Target, the acyl carrier protein of Sporomusaceae: MEQFIELFSLVMNVPKEGLTLETSKDEIGNWDSFSHLRLVSELEEKFEIIIPYGDIPNLKRIGDFLKYLKE

Starting binder: MDKKRRKAVREYLLERLEKALDELEKEPDSPRRNALKKIAKTLINFLKKNKDVPEDILQIIDRLLKRLEKLVEEIKQ

Backbone model:
């Protein structure tokens, strides 16, 4: 999950320090509609997963993405 | 890739996106259709706002669009 936080930090261009599972779109100005889709696409490529397009609007906090990550 | 090639790719992606949106507008209102429309509109707006788009961003958009196009064909079934 550290790798996800690093990817998020890179895509959104924000420091990874201070990011938590509760960090929301409202707290990060760079997290807009396009960067949201970019994050999904990059996450799918890096972790070799599929996030259903119907689920994307429901991803509002960093923690919401963890359910798609395999362990 | 040079600026002219990136601009041509951008125009082609925009054309494909607008076609996908037109196909979705023909479909009945549903949560799935509306989610796909939102994705298409987001990508269209980004491309219209940004005339000089880096190659890596164009590749991300192309990947998203390819899946969008496949889902549009499925919803038309």
């Amino acid at each position: 999950m550290e790798q996800f936080i690093e990817l998020f930090s890179l895509v959104m261009n924000v420091p990874k320090e201070g990011l938590t599972l509760e960090t929301s779109k409202d707290e990060i100005g760079n997290w807009d509609s396009f960067s949201h889709l970019r994050l999904v696409s990059e996450l799918e490529e890096k972790f070799e997963i599929i996030i259903p397009y119907g689920d994307i609007p429901n991803l509002k906090r960093i923690g919401d993405f963890l359910k798609y990550l395999k362990e | 890739m040079d600026k002219k090639r990136r601009k041509a790719v951008r125009e082609y992606l925009l054309e494909r996106l607008e076609k996908a949106l037109d196909e979705l507008e023909k479909e009945p209102d549903s949560p799935r259709r509306n989610a796909l429309k939102k994705i298409a509109k987001t990508l269209i707006n980004f491309l219209k706002k940004n005339k000089d788009v880096p190659e890596d961003i164009l590749q991300i958009i192309d990947r998203l669009l390819k899946r969008l196009e496949k889902l549009v064909e499925e919803i038309k079934q």

All structures and binding effects described here were inferred by computation, not observed in experiments.

## Variant 1

Carrying R67K, the complex was predicted to be less stable than the baseline, which at this point was the starting binder. On binder helix 3, R67 had formed a salt bridge with target E44 and both packed against and hydrogen-bonded to target Y53. Lysine kept the bridge and packing but lost the hydrogen bond, and binder L64 lost contact with target L37. Arginine's broad guanidinium group probably served several partners more easily than lysine's single amine.

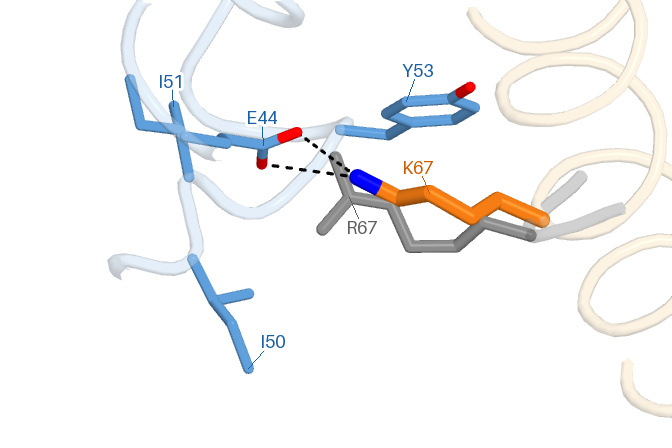
R67K beside target E44, I50, I51 and Y53, with the old side chain gray, the new one orange and target residues blue. In every panel, a dashed line is a polar contact in that particular model; some don't hold up in repeat predictions, and the text doesn't count them.

## Variant 2

Entry for A35P + I39L + F46A + R67A. Predicted outcome: a large loss of affinity. No reliable binding arrangement emerged. On binder helix 2, I39 had packed against target L37 and Y53, and F46 against target F34. The alanines removed an aromatic ring and a charge, while proline could have distorted the helix, but these effects could not be separated.

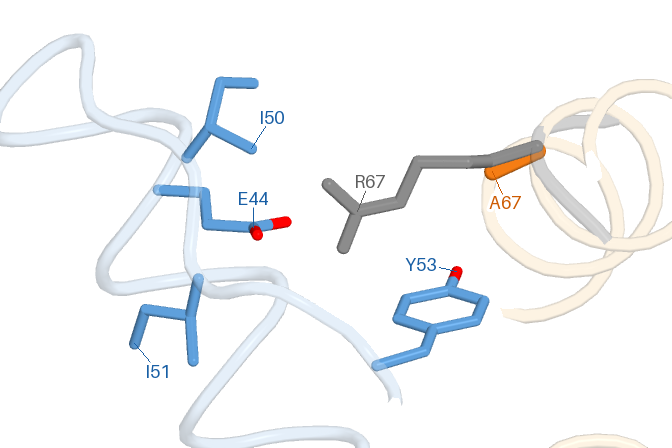
R67A overlaid on the baseline pose, near target E44, I50, I51 and Y53.

## Variant 3

In terms of binding the target, L36I + I39H + F46D + R67V was expected to leave the binder far inferior to the baseline. Its placement became uncertain. Polar groups replaced the side chains that had covered target L37 and F34, valine could not pair with target E44, and binder L36, a neighbor of target Y53, changed shape. Any of these might have contributed.

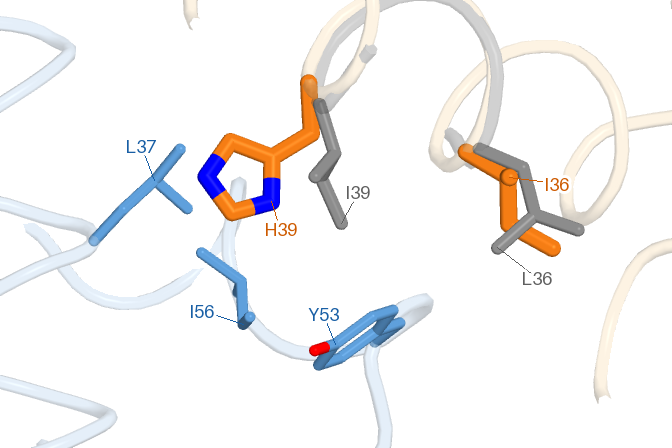
I39H and L36I superimposed on the baseline pose, with target L37, Y53 and I56.

## Variant 4

With R67L, the modelled complex appeared far less stable than the baseline. The binder no longer docked convincingly. Leucine offered hydrophobic surface but could neither bridge to target E44 nor hydrogen-bond to target Y53, suggesting that packing alone was insufficient here.

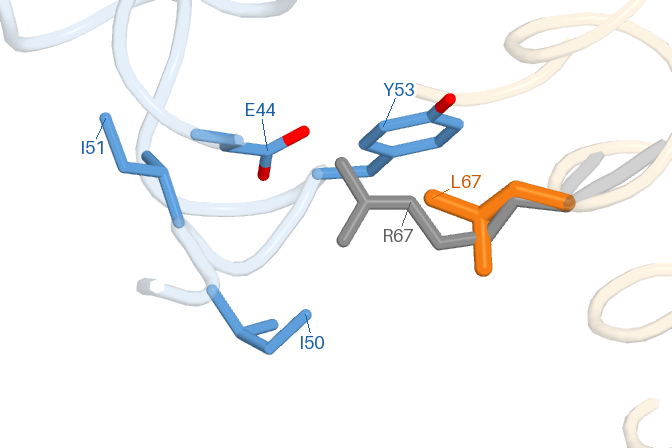
R67L placed on the baseline pose, beside target E44, I50, I51 and Y53.

## Variant 5

For T42M, the predicted outcome was a steep drop in affinity. T42, on binder helix 2, had nestled against target S33, F34 and L37. The longer methionine may have crowded this spot, although no dependable structure was obtained to show it.

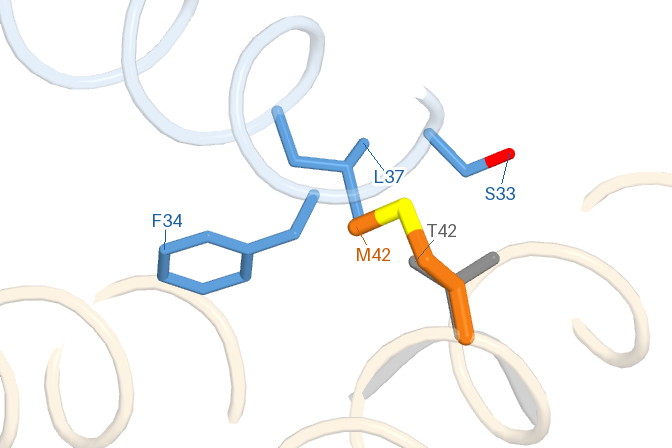
T42M overlaid on the baseline pose, against target S33, F34 and L37.

## Variant 6

For target binding, A35E + L43F + F46M + L64K was computed to fall far below the baseline. The binding mode was unresolved. Binder L43 had packed against target F34 and L37, and binder L64 against target L37, S41 and Y53. Extra bulk at 43 or a buried charge at 64 were plausible causes, though neither was tested alone.

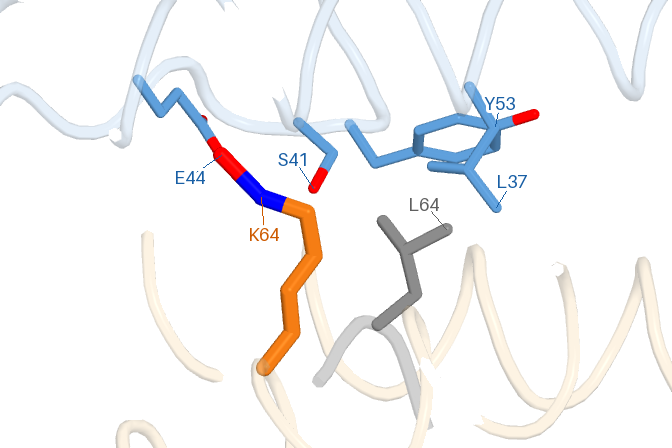
L64K among target L37, S41, E44 and Y53.

## Variant 7

Carrying F46Y, the complex was predicted to be more stable than the baseline. Both rings packed against target F34 from binder helix 2. Tyrosine preserved the aromatic pairing, but its hydroxyl gained no identified partner, so the contacts did not explain the improvement. F46Y entered the baseline.

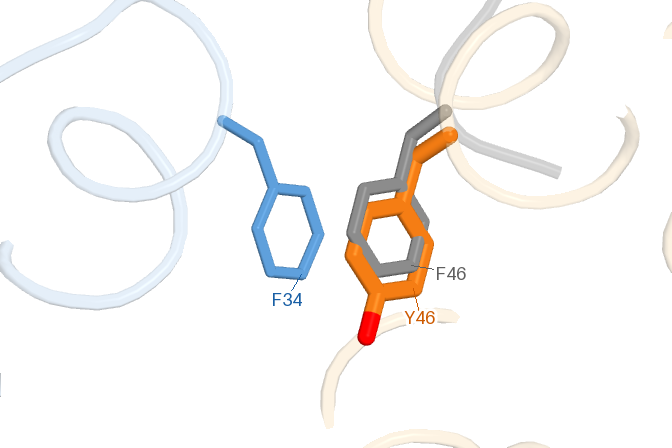
F46Y next to target F34.

## Variant 8

Entry for R67K, now alongside binder Y46. Predicted outcome: loss of affinity. In this baseline, R67 hydrogen-bonded to both target Y53 and the backbone of target I51. Lysine lost both bonds, a likely source of the decline, while retaining the E44 salt bridge and Y53 packing.

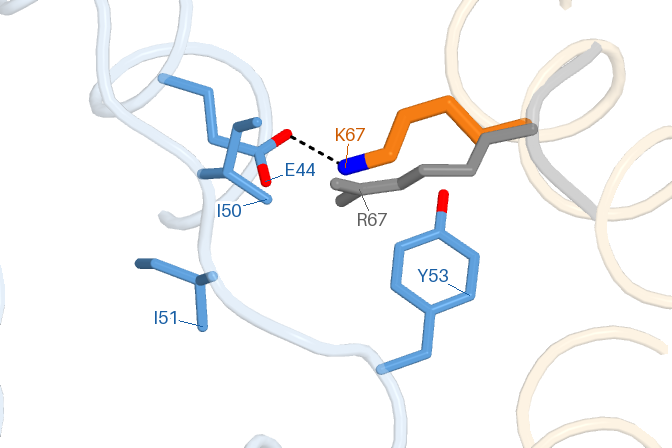
R67K with target E44, I50, I51 and Y53.

## Variant 9

In terms of binding the target, A35I was expected to make the binder superior to the baseline. A35, on binder helix 2, had only grazed target Y53 and G54, whereas isoleucine packed against G54 and P57. Glycine's lack of a side chain presumably left room for a larger hydrophobic group to reach the proline ring. A35I was carried forward with F46Y.

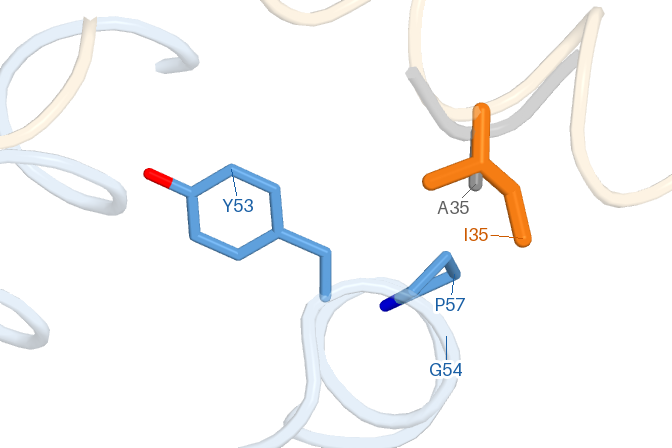
A35I near target Y53, G54 and P57.

## Variant 10

With I39M + R63K + R67S + L71K, the modelled complex appeared much less stable than the baseline. No trustworthy pose remained. On binder helix 3, R63 had hydrogen-bonded to target S41 and formed a salt bridge with target E45. Both interface arginines changed together with I39 and L71, two binder residues that had lain against target Y53, so no single cause could be assigned.

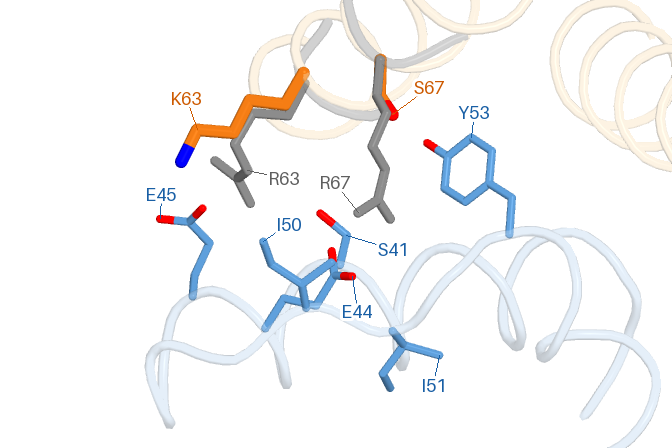
R67S and R63K superimposed on the baseline pose, with target S41, E44, E45, I50, I51 and Y53.

## Variant 11

For R67K, this time with binder I35 and Y46, the predicted outcome was weaker binding. Lysine again maintained the salt bridge to target E44 and the packing on target Y53. It missed arginine's hydrogen bond to the target I51 backbone, which probably accounted for the difference.

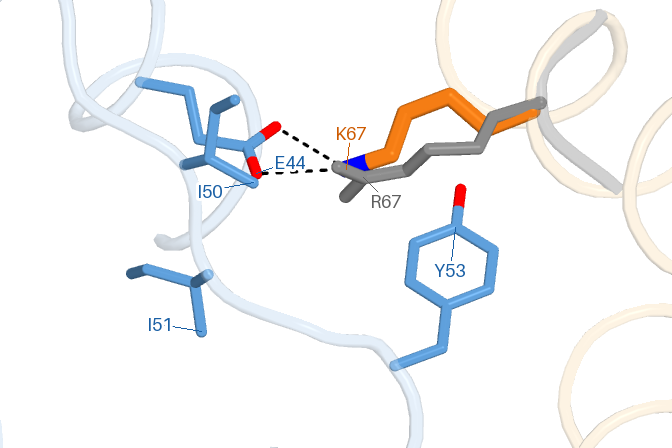
R67K facing target E44, I50, I51 and Y53.

## Variant 12

As for target binding, D2N was computed to leave the binder about on par with the baseline. Neither residue made lasting target contact from this loop at the binder's N-terminus, so removing the charge plausibly mattered little. The baseline kept D2.

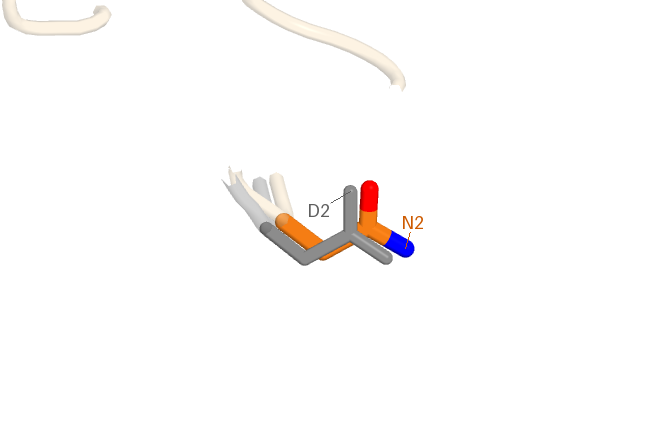
D2N, with no target residue close enough to be drawn.

## Variant 13

Carrying I35N + L36Q + I61L + L71A, the complex was predicted to be far less stable than the baseline. The binder's position was poorly defined. Polar amides replaced hydrophobic groups near target G54, P57 and Y53, alanine shortened another Y53 neighbor, and binder I61, which had touched target F34, changed its branching. Eroded hydrophobic packing was a reasonable explanation for the set as a whole.

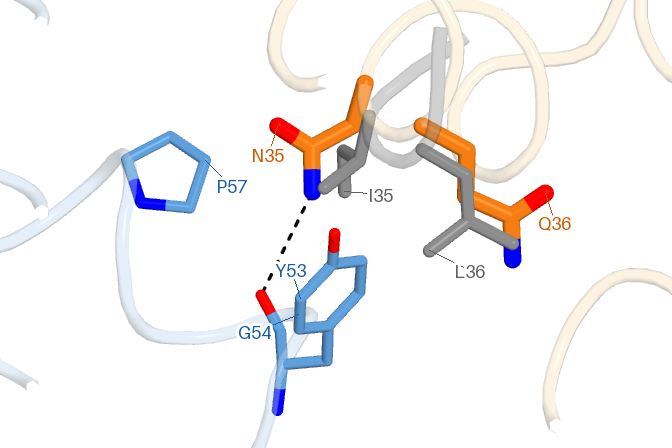
I35N and L36Q near target Y53, G54 and P57.

## Variant 14

Entry for Y46F. Predicted outcome: loss of affinity. The restored phenylalanine still packed against target F34, but binder I35 lost contact with target P57. This agreed with variant 7 and hinted that tyrosine influenced how helix 2 sat, though the hydroxyl's role remained unclear.

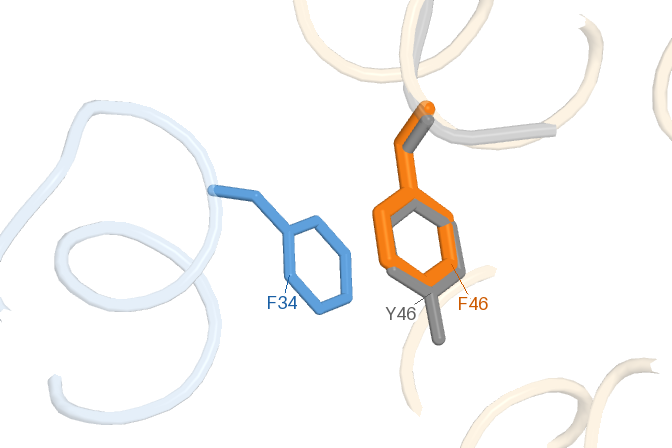
Y46F beside target F34.

## Variant 15

In terms of binding the target, D2N + R32I + R67K + L71N was expected to make the binder superior to the baseline. Binder N2 stayed out of contact. On helix 2, I32 brushed target G54, where R32 had made no lasting contact, while N71 only skimmed the target Y53 ring that L71 had packed against.

K67 retained the target E44 salt bridge, the Y53 packing and, unlike in variants 8 and 11, the hydrogen bond to the I51 backbone. The accompanying replacements may have helped lysine reach that partner, but the contacts did not clearly explain the gain, and no one replacement could be credited. All four joined the baseline.

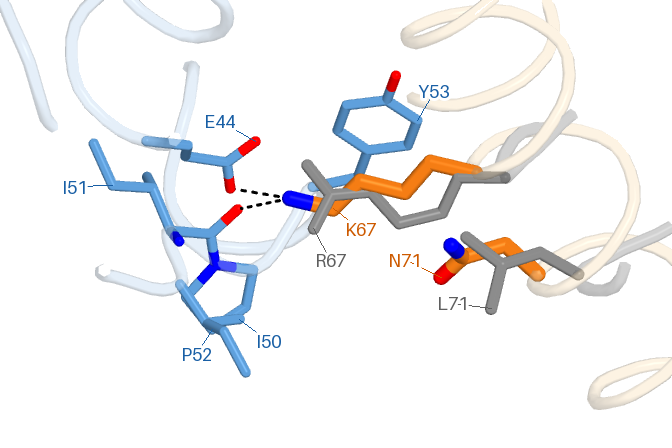
R67K and L71N with target E44, I50, I51, P52 and Y53.

## Variant 16

With I60V, the modelled complex appeared about as stable as the baseline. On binder helix 3, I60 had packed against target R38 and E42, and the shorter valine reached only R38. The E42 contact therefore seemed to contribute little. The baseline retained I60.

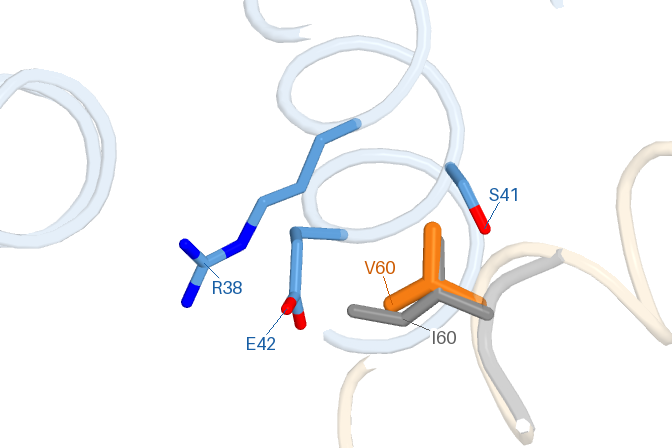
I60V beside target R38, S41 and E42.

## Variant 17

For R63N, the predicted outcome was a large loss of affinity. Binder R63 had hydrogen-bonded to target S41 and both packed against and paired with target E45. Asparagine made only glancing contact with either, probably because it lacked the reach and positive charge.

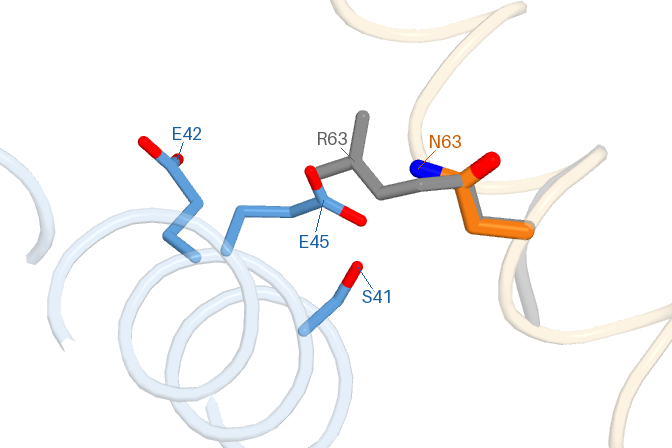
R63N near target S41, E42 and E45.

## Final design and target preferences

Variant 15 was the best design overall, carrying D2N + R32I + A35I + F46Y + R67K + L71N. Its interface was modelled with confidence, and it was predicted to bind far better than the starting binder.

Final sequence: MNKKRRKAVREYLLERLEKALDELEKEPDSPIRNILKKIAKTLINYLKKNKDVPEDILQIIDRLLKKLEKNVEEIKQ

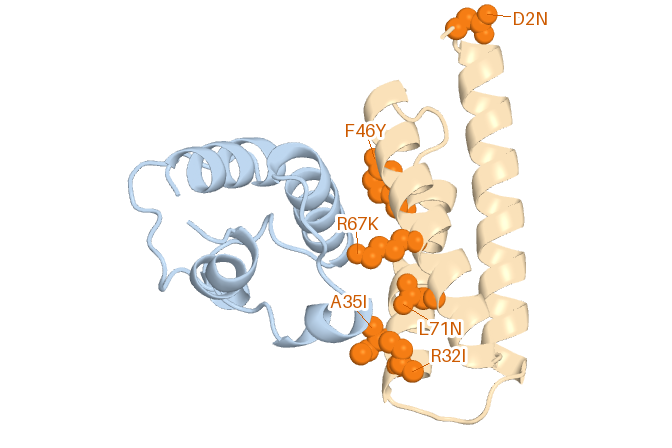
The whole final complex, with the target pale blue, the binder pale orange and side chains that differ from the start as orange spheres.

The predictions favored hydrophobic coverage of target F34, L37 and Y53, supplied by binder L36, I39, L43, I57, I61 and L64, although none of these was varied alone. They preferred compact threonine to methionine at binder position 42, tyrosine to phenylalanine at 46 against target F34, and isoleucine to alanine at 35 against target G54 and P57. Position 60, beside target R38, tolerated either isoleucine or valine.

The target's acidic residues appeared to call for long, positively charged partners: binder R63 for E45 and S41, and a basic residue at 67 for E44, ideally also reaching the I51 backbone. Arginine was preferred at 67 in every single replacement, and lysine featured in an improvement only alongside the other changes of variant 15. The predictions argued against uncharged replacements at 63 or 67, a long side chain at 42 and, less specifically, combinations that put polar or charged groups into the hydrophobic contact surface.